Target, the putative ribonuclease YokI from Eubacteriales (possibly a single domain of it): MPKEYDIVEYGEKAPGFENHHGVMDKWLTENVDEYSSRAADSTSVRLTQDHHAQTKSIFQKWKIENFGFKGKVDWKNISPREIFNLSEQMFDAAGVPQNVRNDYYTELTSYLYKLLDKG

Starting nanobody: QVQLQESGGGLVQAGGSLRLSCAASGNSISPFIVGWYRQAPGKERELVASINTRGSTNYADSVKGRFTISRDNAKNTVYLQMNSLKPEDTAVYYCAASLPLFSLGSRLSLDMVLYWGQGTQVTVSS

Backbone model:
């Protein structure tokens, strides 16, 4: 049974849920050479539609505050501390439990090492 | 969130040894790259040693062969064994941690540190 907060591959869809990249997909694309944007096997967190909308609202607020309404994010200049803080704010907005966050970061790390080991 | 607590600092004669411990609480240490920084008065913090989740280590040139970093995930603790201590090793030693996704090597660069301990004083008398 698919459940909210399952850690899943991005391409593993379930009705009523949306898959959220906890560390922004675009940040990984711009800062991790081996990472491919929205790869079907990339690590994500299953959220309800309402919670996923709340993460998107947090991102839009953050984007406007830092780059203006029409500005583009300069992902290469977003520090690890800054992207971690954004990731946590989005997780807060979606009510993601701490144990799920820990598991997500662990699985993302394992995924990135797997990409490196293949390269 | 993780909280880091250092212990094991103190006064020691040159040529002596100390073992520093960094105990984590509030969360498991296992998903983190962890390291030790030190800061002498009037100087910048410098990386002494770090250890990633896969056990790979990084050492400052000034401590290679004398210091050994290790981790014990079951005890939620990281250690710095310091041998052949010199007066130049006198500093406050800080435990530091981050997520390895920000650097997949073994080096815990200052700009990636997410969590700091409060520090423990090491004083090496000549």
């Amino acid at each position: 049974m698919p459940k909210e907060y399952d850690i899943v591959e991005y391409g593993e869809k379930a009705p009523g849920f949306e898959n959220h990249h906890g560390v922004m997909d675009k940040w990984l694309t711009e800062n991790v050479d081996e990472y491919s944007s929205r790869a079907a096997d990339s690590t994500s967190v299953r959220l309800t539609q309402d919670h996923h909308a709340q993460t998107k609202s947090i991102f839009q607020k953050w984007k406007i505050e830092n780059f203006g309404f029409k500005g583009k994010v300069d992902w290469k200049n977003i520090s690890p501390r800054e992207i971690f803080n954004l990731s946590e704010q989005m997780f807060d907005a979606a009510g993601v439990p701490q144990n799920v966050r820990n598991d997500y970061y662990t699985e993302l790390t394992s995924y990135l090492y797997k990409l490196l080991d293949k390269g | 969130q993780v909280q880091l607590q250092e212990s094991g600092g103190g006064l020691v004669q040159a040529g002596g040894s100390l073992r520093l411990s960094c105990a984590a609480s509030g969360n498991s240490i296992s998903p983190f790259i962890v390291g030790w920084y030190r800061q002498a008065p009037g100087k910048e913090r410098e990386l002494v040693a770090s250890i990633n989740t896969r056990g790979s280590t990084n050492y400052a040139d000034s401590v290679k062969g004398r210091f050994t970093i290790s981790r014990d995930n079951a005890k939620n603790t990281v250690y710095l064994q310091m041998n052949s201590l010199k007066p130049e090793d006198t500093a406050v030693y800080y435990c530091a941690a981050s997520l390895p996704l920000f650097s997949l090597g073994s080096r815990l660069s200052l700009d990636m540190v997410l969590y700091w301990g409060q520090g423990t004083q090491v004083t090496v008398s000549s």

The site was largely helical. The nanobody's CDR3 lay against a hydrophobic stretch of the target that included Trp27, Phe84, Tyr105 and Tyr113, while CDR1 reached target Asn102 and CDR2 reached target Asp117. Residues are numbered sequentially along each chain, with no antibody numbering scheme. All structures and outcomes were computed, and none was confirmed by experiment. Each trial altered the best nanobody so far, called the template, and was compared with it.

The first trial put asparagine in place of Pro100, which packed against target Thr109, and glutamine in place of Val113, whose backbone hydrogen-bonded to target Arg81. The variant ranked worse and was discarded. The model could not place it reliably, and neither replacement could be singled out.

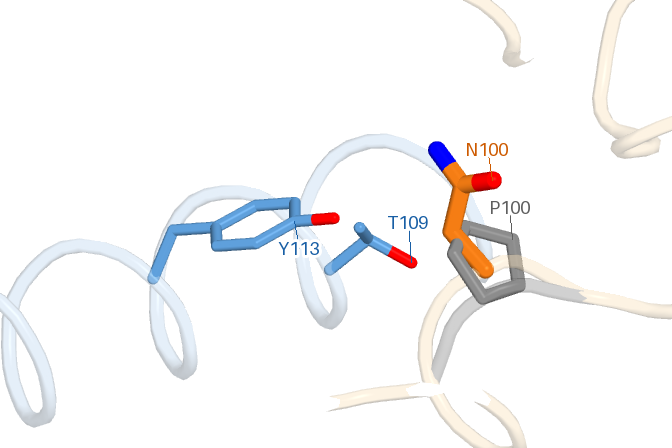
Asparagine in place of Pro100 near target Thr109 and Tyr113, with the old side chain gray, the new one orange and target residues blue. The close-ups each come from a single predicted structure, whose polar contacts are dashed; the description keeps to bonds found in a majority of the models.

The second trial placed glycine at Ser98, serine at Pro100, valine at Leu101 and proline at Leu104. Ser98 had no lasting contact, Pro100 met target Thr109, Leu101 grazed the hydrophobic stretch, and Leu104 lay against target Leu112, Tyr113 and Leu116. This design far outperformed the start in silico and became the template. Val101 settled against target Leu108 and Leu112, Pro104 kept the Leu116 contact and a backbone hydrogen bond to Tyr113, and CDR1 gained contacts with target Asn102. A better-seated loop may explain the gain, which belonged to the replacements as a set.

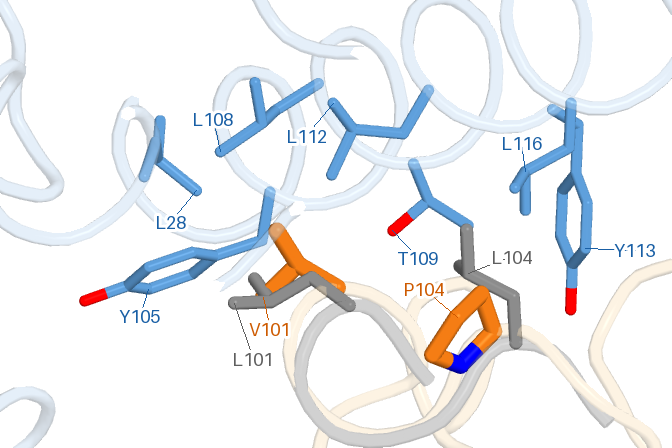
Valine in place of Leu101 and proline in place of Leu104, with target Leu108, Leu112, Tyr113 and Leu116.

Next came aspartate in place of Thr53 and arginine in place of Gly105, both of which had brushed target Tyr113. The pair underperformed in silico and was dropped. Asp53 remained peripheral, Arg105 found no steady partner, and CDR1 lost hydrogen bonds to target Gln98 and Asn102. The new charges apparently offered little in return.

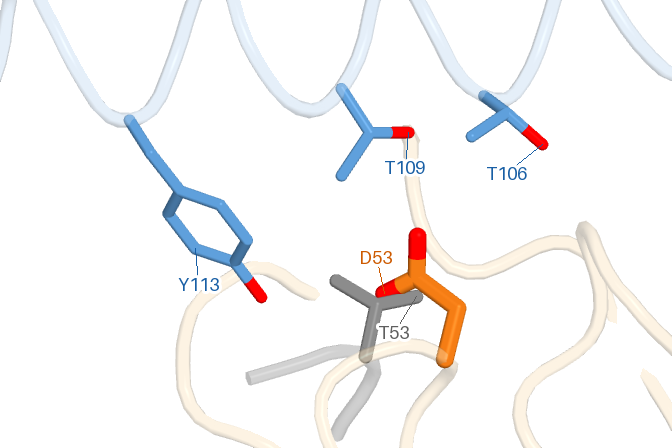
Aspartate in place of Thr53, with target Thr106, Thr109 and Tyr113.

In the fourth trial, asparagine replaced Asp111, which had no stable target contact, and valine replaced Met112, which rested on target Pro80. Binding was predicted to be tighter, and both were carried forward. Val112 still rested on Pro80, and Asn111 just reached it. Removing a charge beside a nonpolar residue may have helped, though the contacts changed too little to say.

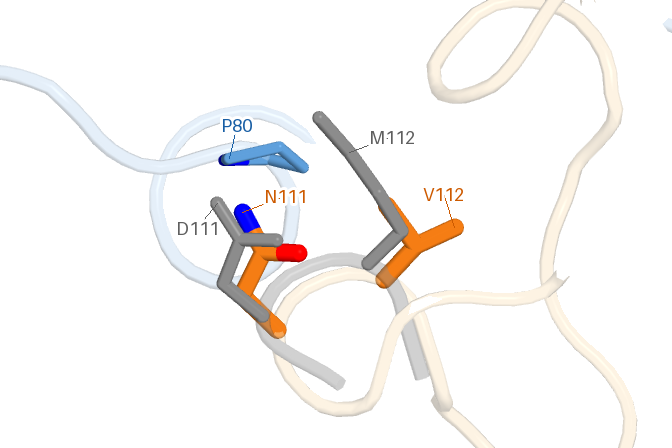
Valine in place of Met112 and asparagine in place of Asp111, beside target Pro80.

The fifth trial put phenylalanine in place of Arg54, which lay against target Tyr113 and formed a salt bridge with Asp117. The variant ranked better and became the template. Phe54 spread over target Thr109, Ser110 and Tyr113, and the backbones of binder Val101 and Gly105 gained hydrogen bonds to Thr109 and Tyr113, respectively, although CDR1 lost some contacts. A broad ring on the helix seemed worth more than the salt bridge.

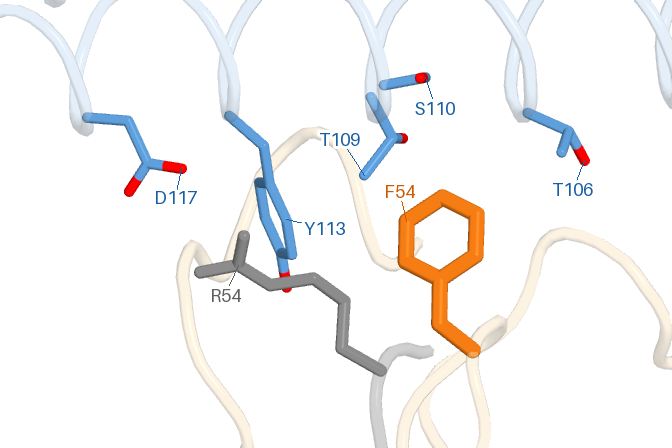
Phenylalanine in place of Arg54, with target Thr109, Ser110, Tyr113 and Asp117.

Leucine was then tried in place of Phe54, the ring covering target Thr109, Ser110 and Tyr113. It was predicted to bind far more weakly, so phenylalanine stayed. Leu54 packed only against Tyr113, suggesting that hydrophobicity was insufficient without the ring's reach and flat face.

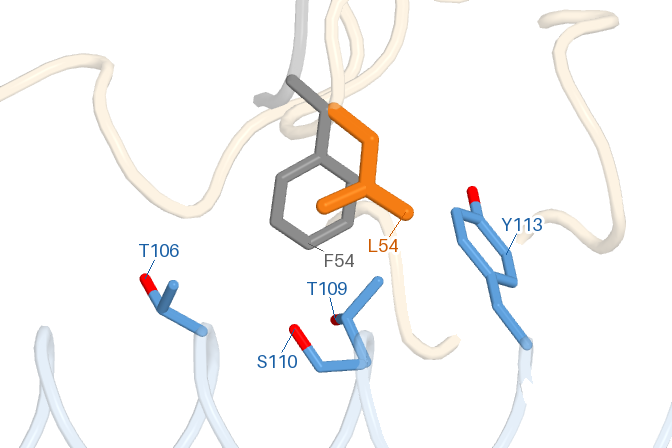
Leucine in place of Phe54, with target Thr109, Ser110 and Tyr113.

The seventh trial put proline in place of Val101, which touched target Leu108 and Thr109 and hydrogen-bonded to the latter through its backbone. This ranked far worse and was set aside. Pro101 kept the packing but lost the hydrogen bond, and binder Phe102 came away from target Phe84. Proline lacks an amide hydrogen and restricts the backbone, either of which could account for the result.

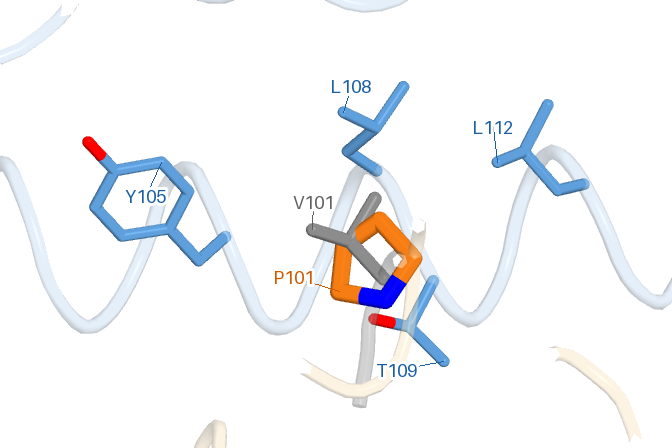
Proline in place of Val101, with target Leu108, Thr109 and Leu112.

The eighth trial combined arginine in place of Leu99, asparagine in place of Ser100, leucine in place of Phe102 and arginine in place of Asn111. Leu99 had packed against target Phe84 and Tyr105, and Phe102 against target Val23, Trp27, Pro80, Ile83 and Phe84, while the other two made only glancing contact. The combination underperformed by a wide margin in silico and was discarded. No dependable pose emerged. Disturbed hydrophobic packing was a plausible cause, but no replacement was isolated.

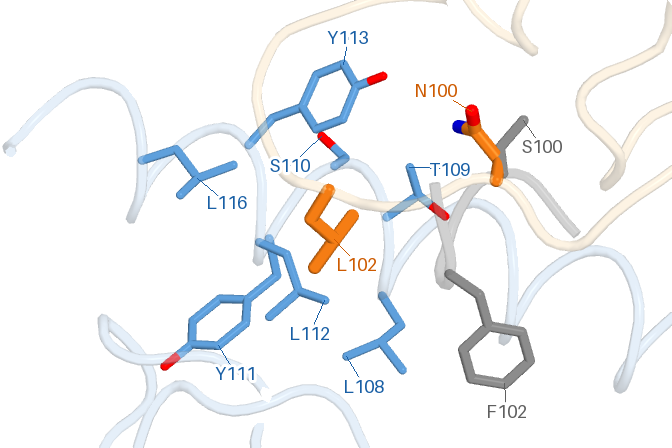
Leucine in place of Phe102 and asparagine in place of Ser100, overlaid on the template's pose, with target Leu108, Thr109, Leu112 and Tyr113.

Aspartate in place of Asn27 was then paired with glycine in place of Phe54. Asn27 had touched target Gln98 and hydrogen-bonded to Asn102, and Phe54 had covered the helix around target Ser110. Predicted binding was much weaker, and the template stood. The variant's placement was uncertain. Loss of the ring probably contributed, given the leucine result, while the effect of Asp27 remained unknown.

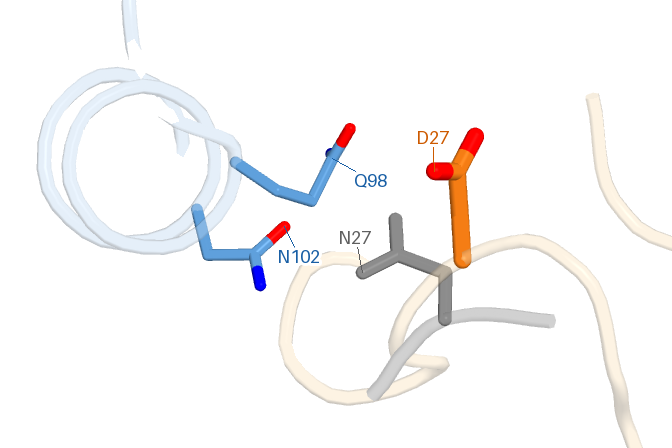
Aspartate in place of Asn27, with target Gln98 and Asn102.

The tenth trial put leucine in place of Asn111, which only skimmed target Pro80. It ranked far worse and was not kept. The model gave no trustworthy pose, and so faint an original contact did not explain the loss. Asparagine may have supported the loop's shape.

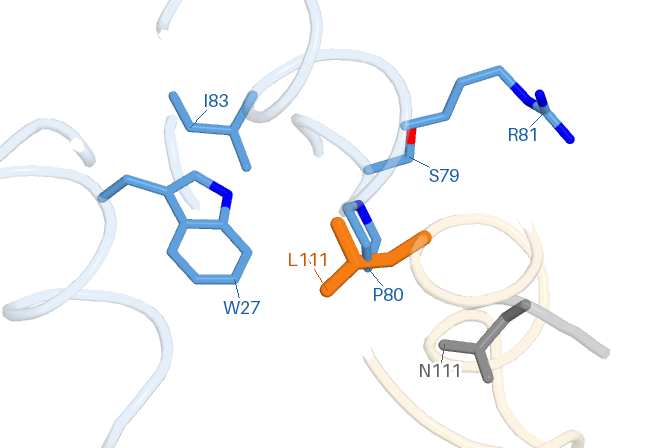
Leucine in place of Asn111, overlaid on the template's pose, with target Trp27, Pro80 and Arg81.

The eleventh trial placed tryptophan at Leu99, isoleucine at Pro104, glutamate at Gly105 and glutamine at Leu114. Leu99 had met target Phe84 and Tyr105, Pro104 and Gly105 had adjoined target Tyr113, and Leu114 had lain on target Arg81 and Phe84. The design fell far behind in silico and was dropped. Trp99 made broader contacts and Gln114 hydrogen-bonded to target Asn85, but the pose shifted, and binder positions 27, 101, 105 and 114 lost their earlier hydrogen bonds. The new contacts apparently came at the expense of the overall fit.

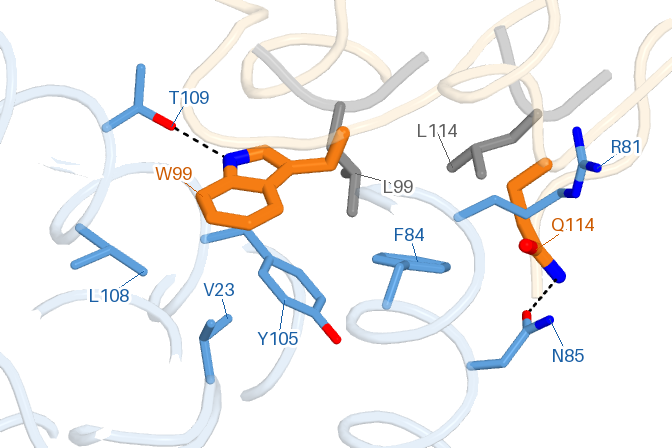
Tryptophan in place of Leu99 and glutamine in place of Leu114, with target Arg81, Phe84, Asn85, Tyr105 and Thr109.

In the twelfth trial, leucine replaced Pro31, phenylalanine replaced both Pro104 and Leu114, and valine replaced Gly105. Pro31 had rested on target Asn102, Pro104 and Gly105 beside target Tyr113, and Leu114 on target Arg81 and Phe84. The variant ranked far worse and was rejected. It could not be placed with confidence, perhaps because the added bulk or the loss of prolines and glycine reshaped the loops.

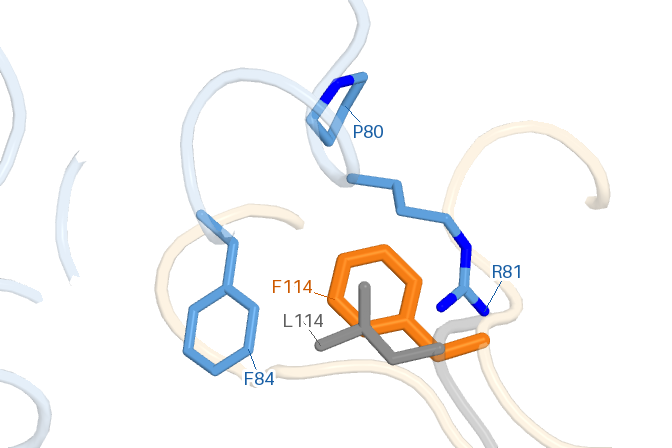
Phenylalanine in place of Leu114, with target Pro80, Arg81 and Phe84.

Isoleucine was next put in place of Phe102, whose ring sat among target Val23, Trp27, Pro80, Ile83 and Phe84. The prediction was for far weaker binding, and the ring was retained. Ile102 packed against Pro80 alone, so the smaller, branched side chain seemingly left this hydrophobic cluster unfilled.

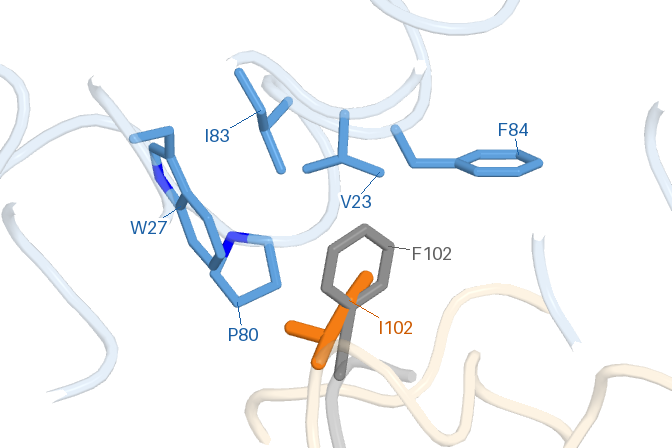
Isoleucine in place of Phe102, with target Val23, Trp27, Pro80, Ile83 and Phe84.

The fourteenth trial put glutamate in place of Asn111, at the edge of target Pro80. It underperformed in silico and was set aside. Glu111 made the same light contact, leaving the result unexplained, although a cost for negative charge here would agree with the fourth trial.

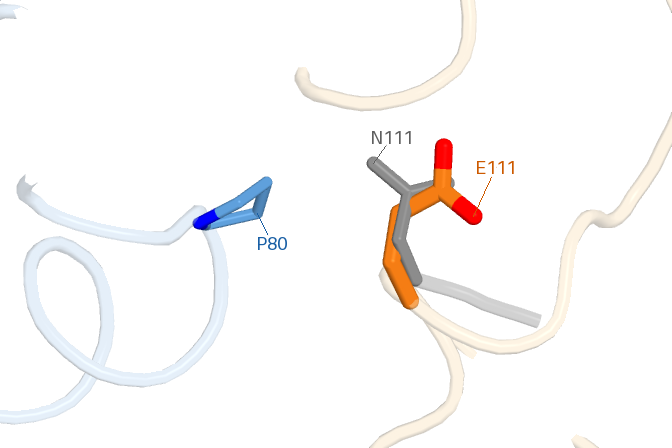
Glutamate in place of Asn111, beside target Pro80.

Isoleucine then replaced Leu99, which lay against target Phe84 and Tyr105. The variant ranked far worse, and leucine stayed. No reliable pose was found. Because the two residues are isomers, branching next to the backbone was a likelier problem than size.

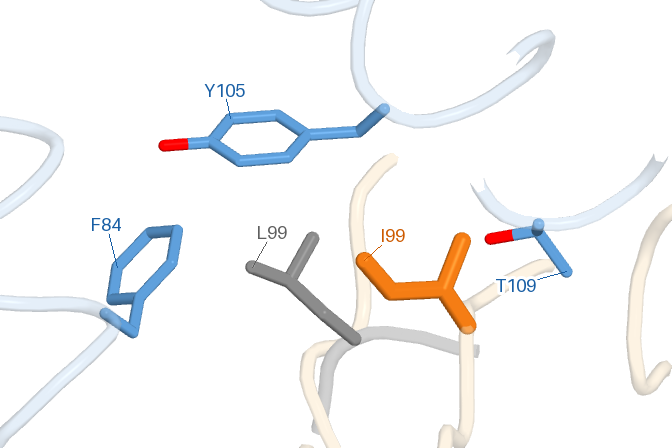
Isoleucine in place of Leu99, with target Phe84, Tyr105 and Thr109.

The sixteenth trial paired isoleucine in place of Leu99, the partner of target Phe84 and Tyr105, with aspartate in place of Asn111, near target Pro80. It was predicted to bind far more weakly and was discarded. A pose was obtained this time, in which Asp111 grazed Pro80 and Ile99 kept Phe84 but lost Tyr105, again suggesting a mismatch of shape.

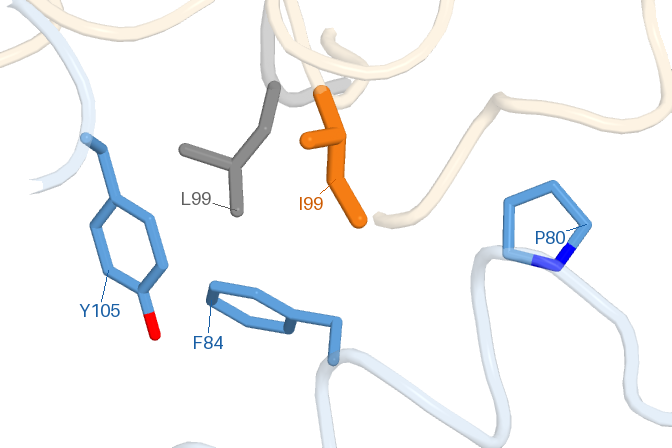
Isoleucine in place of Leu99, with target Pro80, Phe84 and Tyr105.

The best design was therefore that of the fifth trial, carrying Phe54, Gly98, Ser100, Val101, Pro104, Asn111 and Val112. It ranked far better than the start, and its interface was predicted with confidence.

Final nanobody: QVQLQESGGGLVQAGGSLRLSCAASGNSISPFIVGWYRQAPGKERELVASINTFGSTNYADSVKGRFTISRDNAKNTVYLQMNSLKPEDTAVYYCAAGLSVFSPGSRLSLNVVLYWGQGTQVTVSS

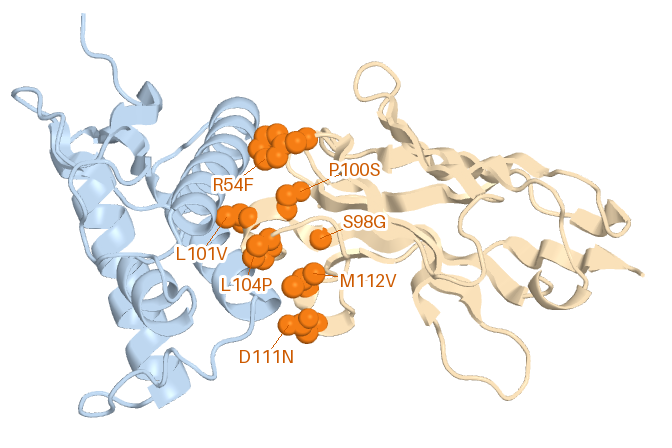
The final complex, with the target pale blue, the binder pale orange and side chains that differ from the start as orange spheres.

For this target, the predictions favored closely fitted hydrophobic side chains on the binder: an aromatic ring at 102 for the cluster around target Trp27 and Phe84, another at 54 across target Thr109, Ser110 and Tyr113, and leucine at 99 against target Phe84 and Tyr105. Binder position 101 suited a compact nonpolar residue with its backbone free to hydrogen-bond to target Thr109, and 111 did best with small, neutral, polar asparagine. Binder Asn27, Pro31, Gly105, Val113 and Leu114 contributed further packing and hydrogen bonds, but were altered only in combinations. The predictions disfavored aliphatic substitutes for either ring, isoleucine at 99, proline at 101, and leucine or glutamate at 111.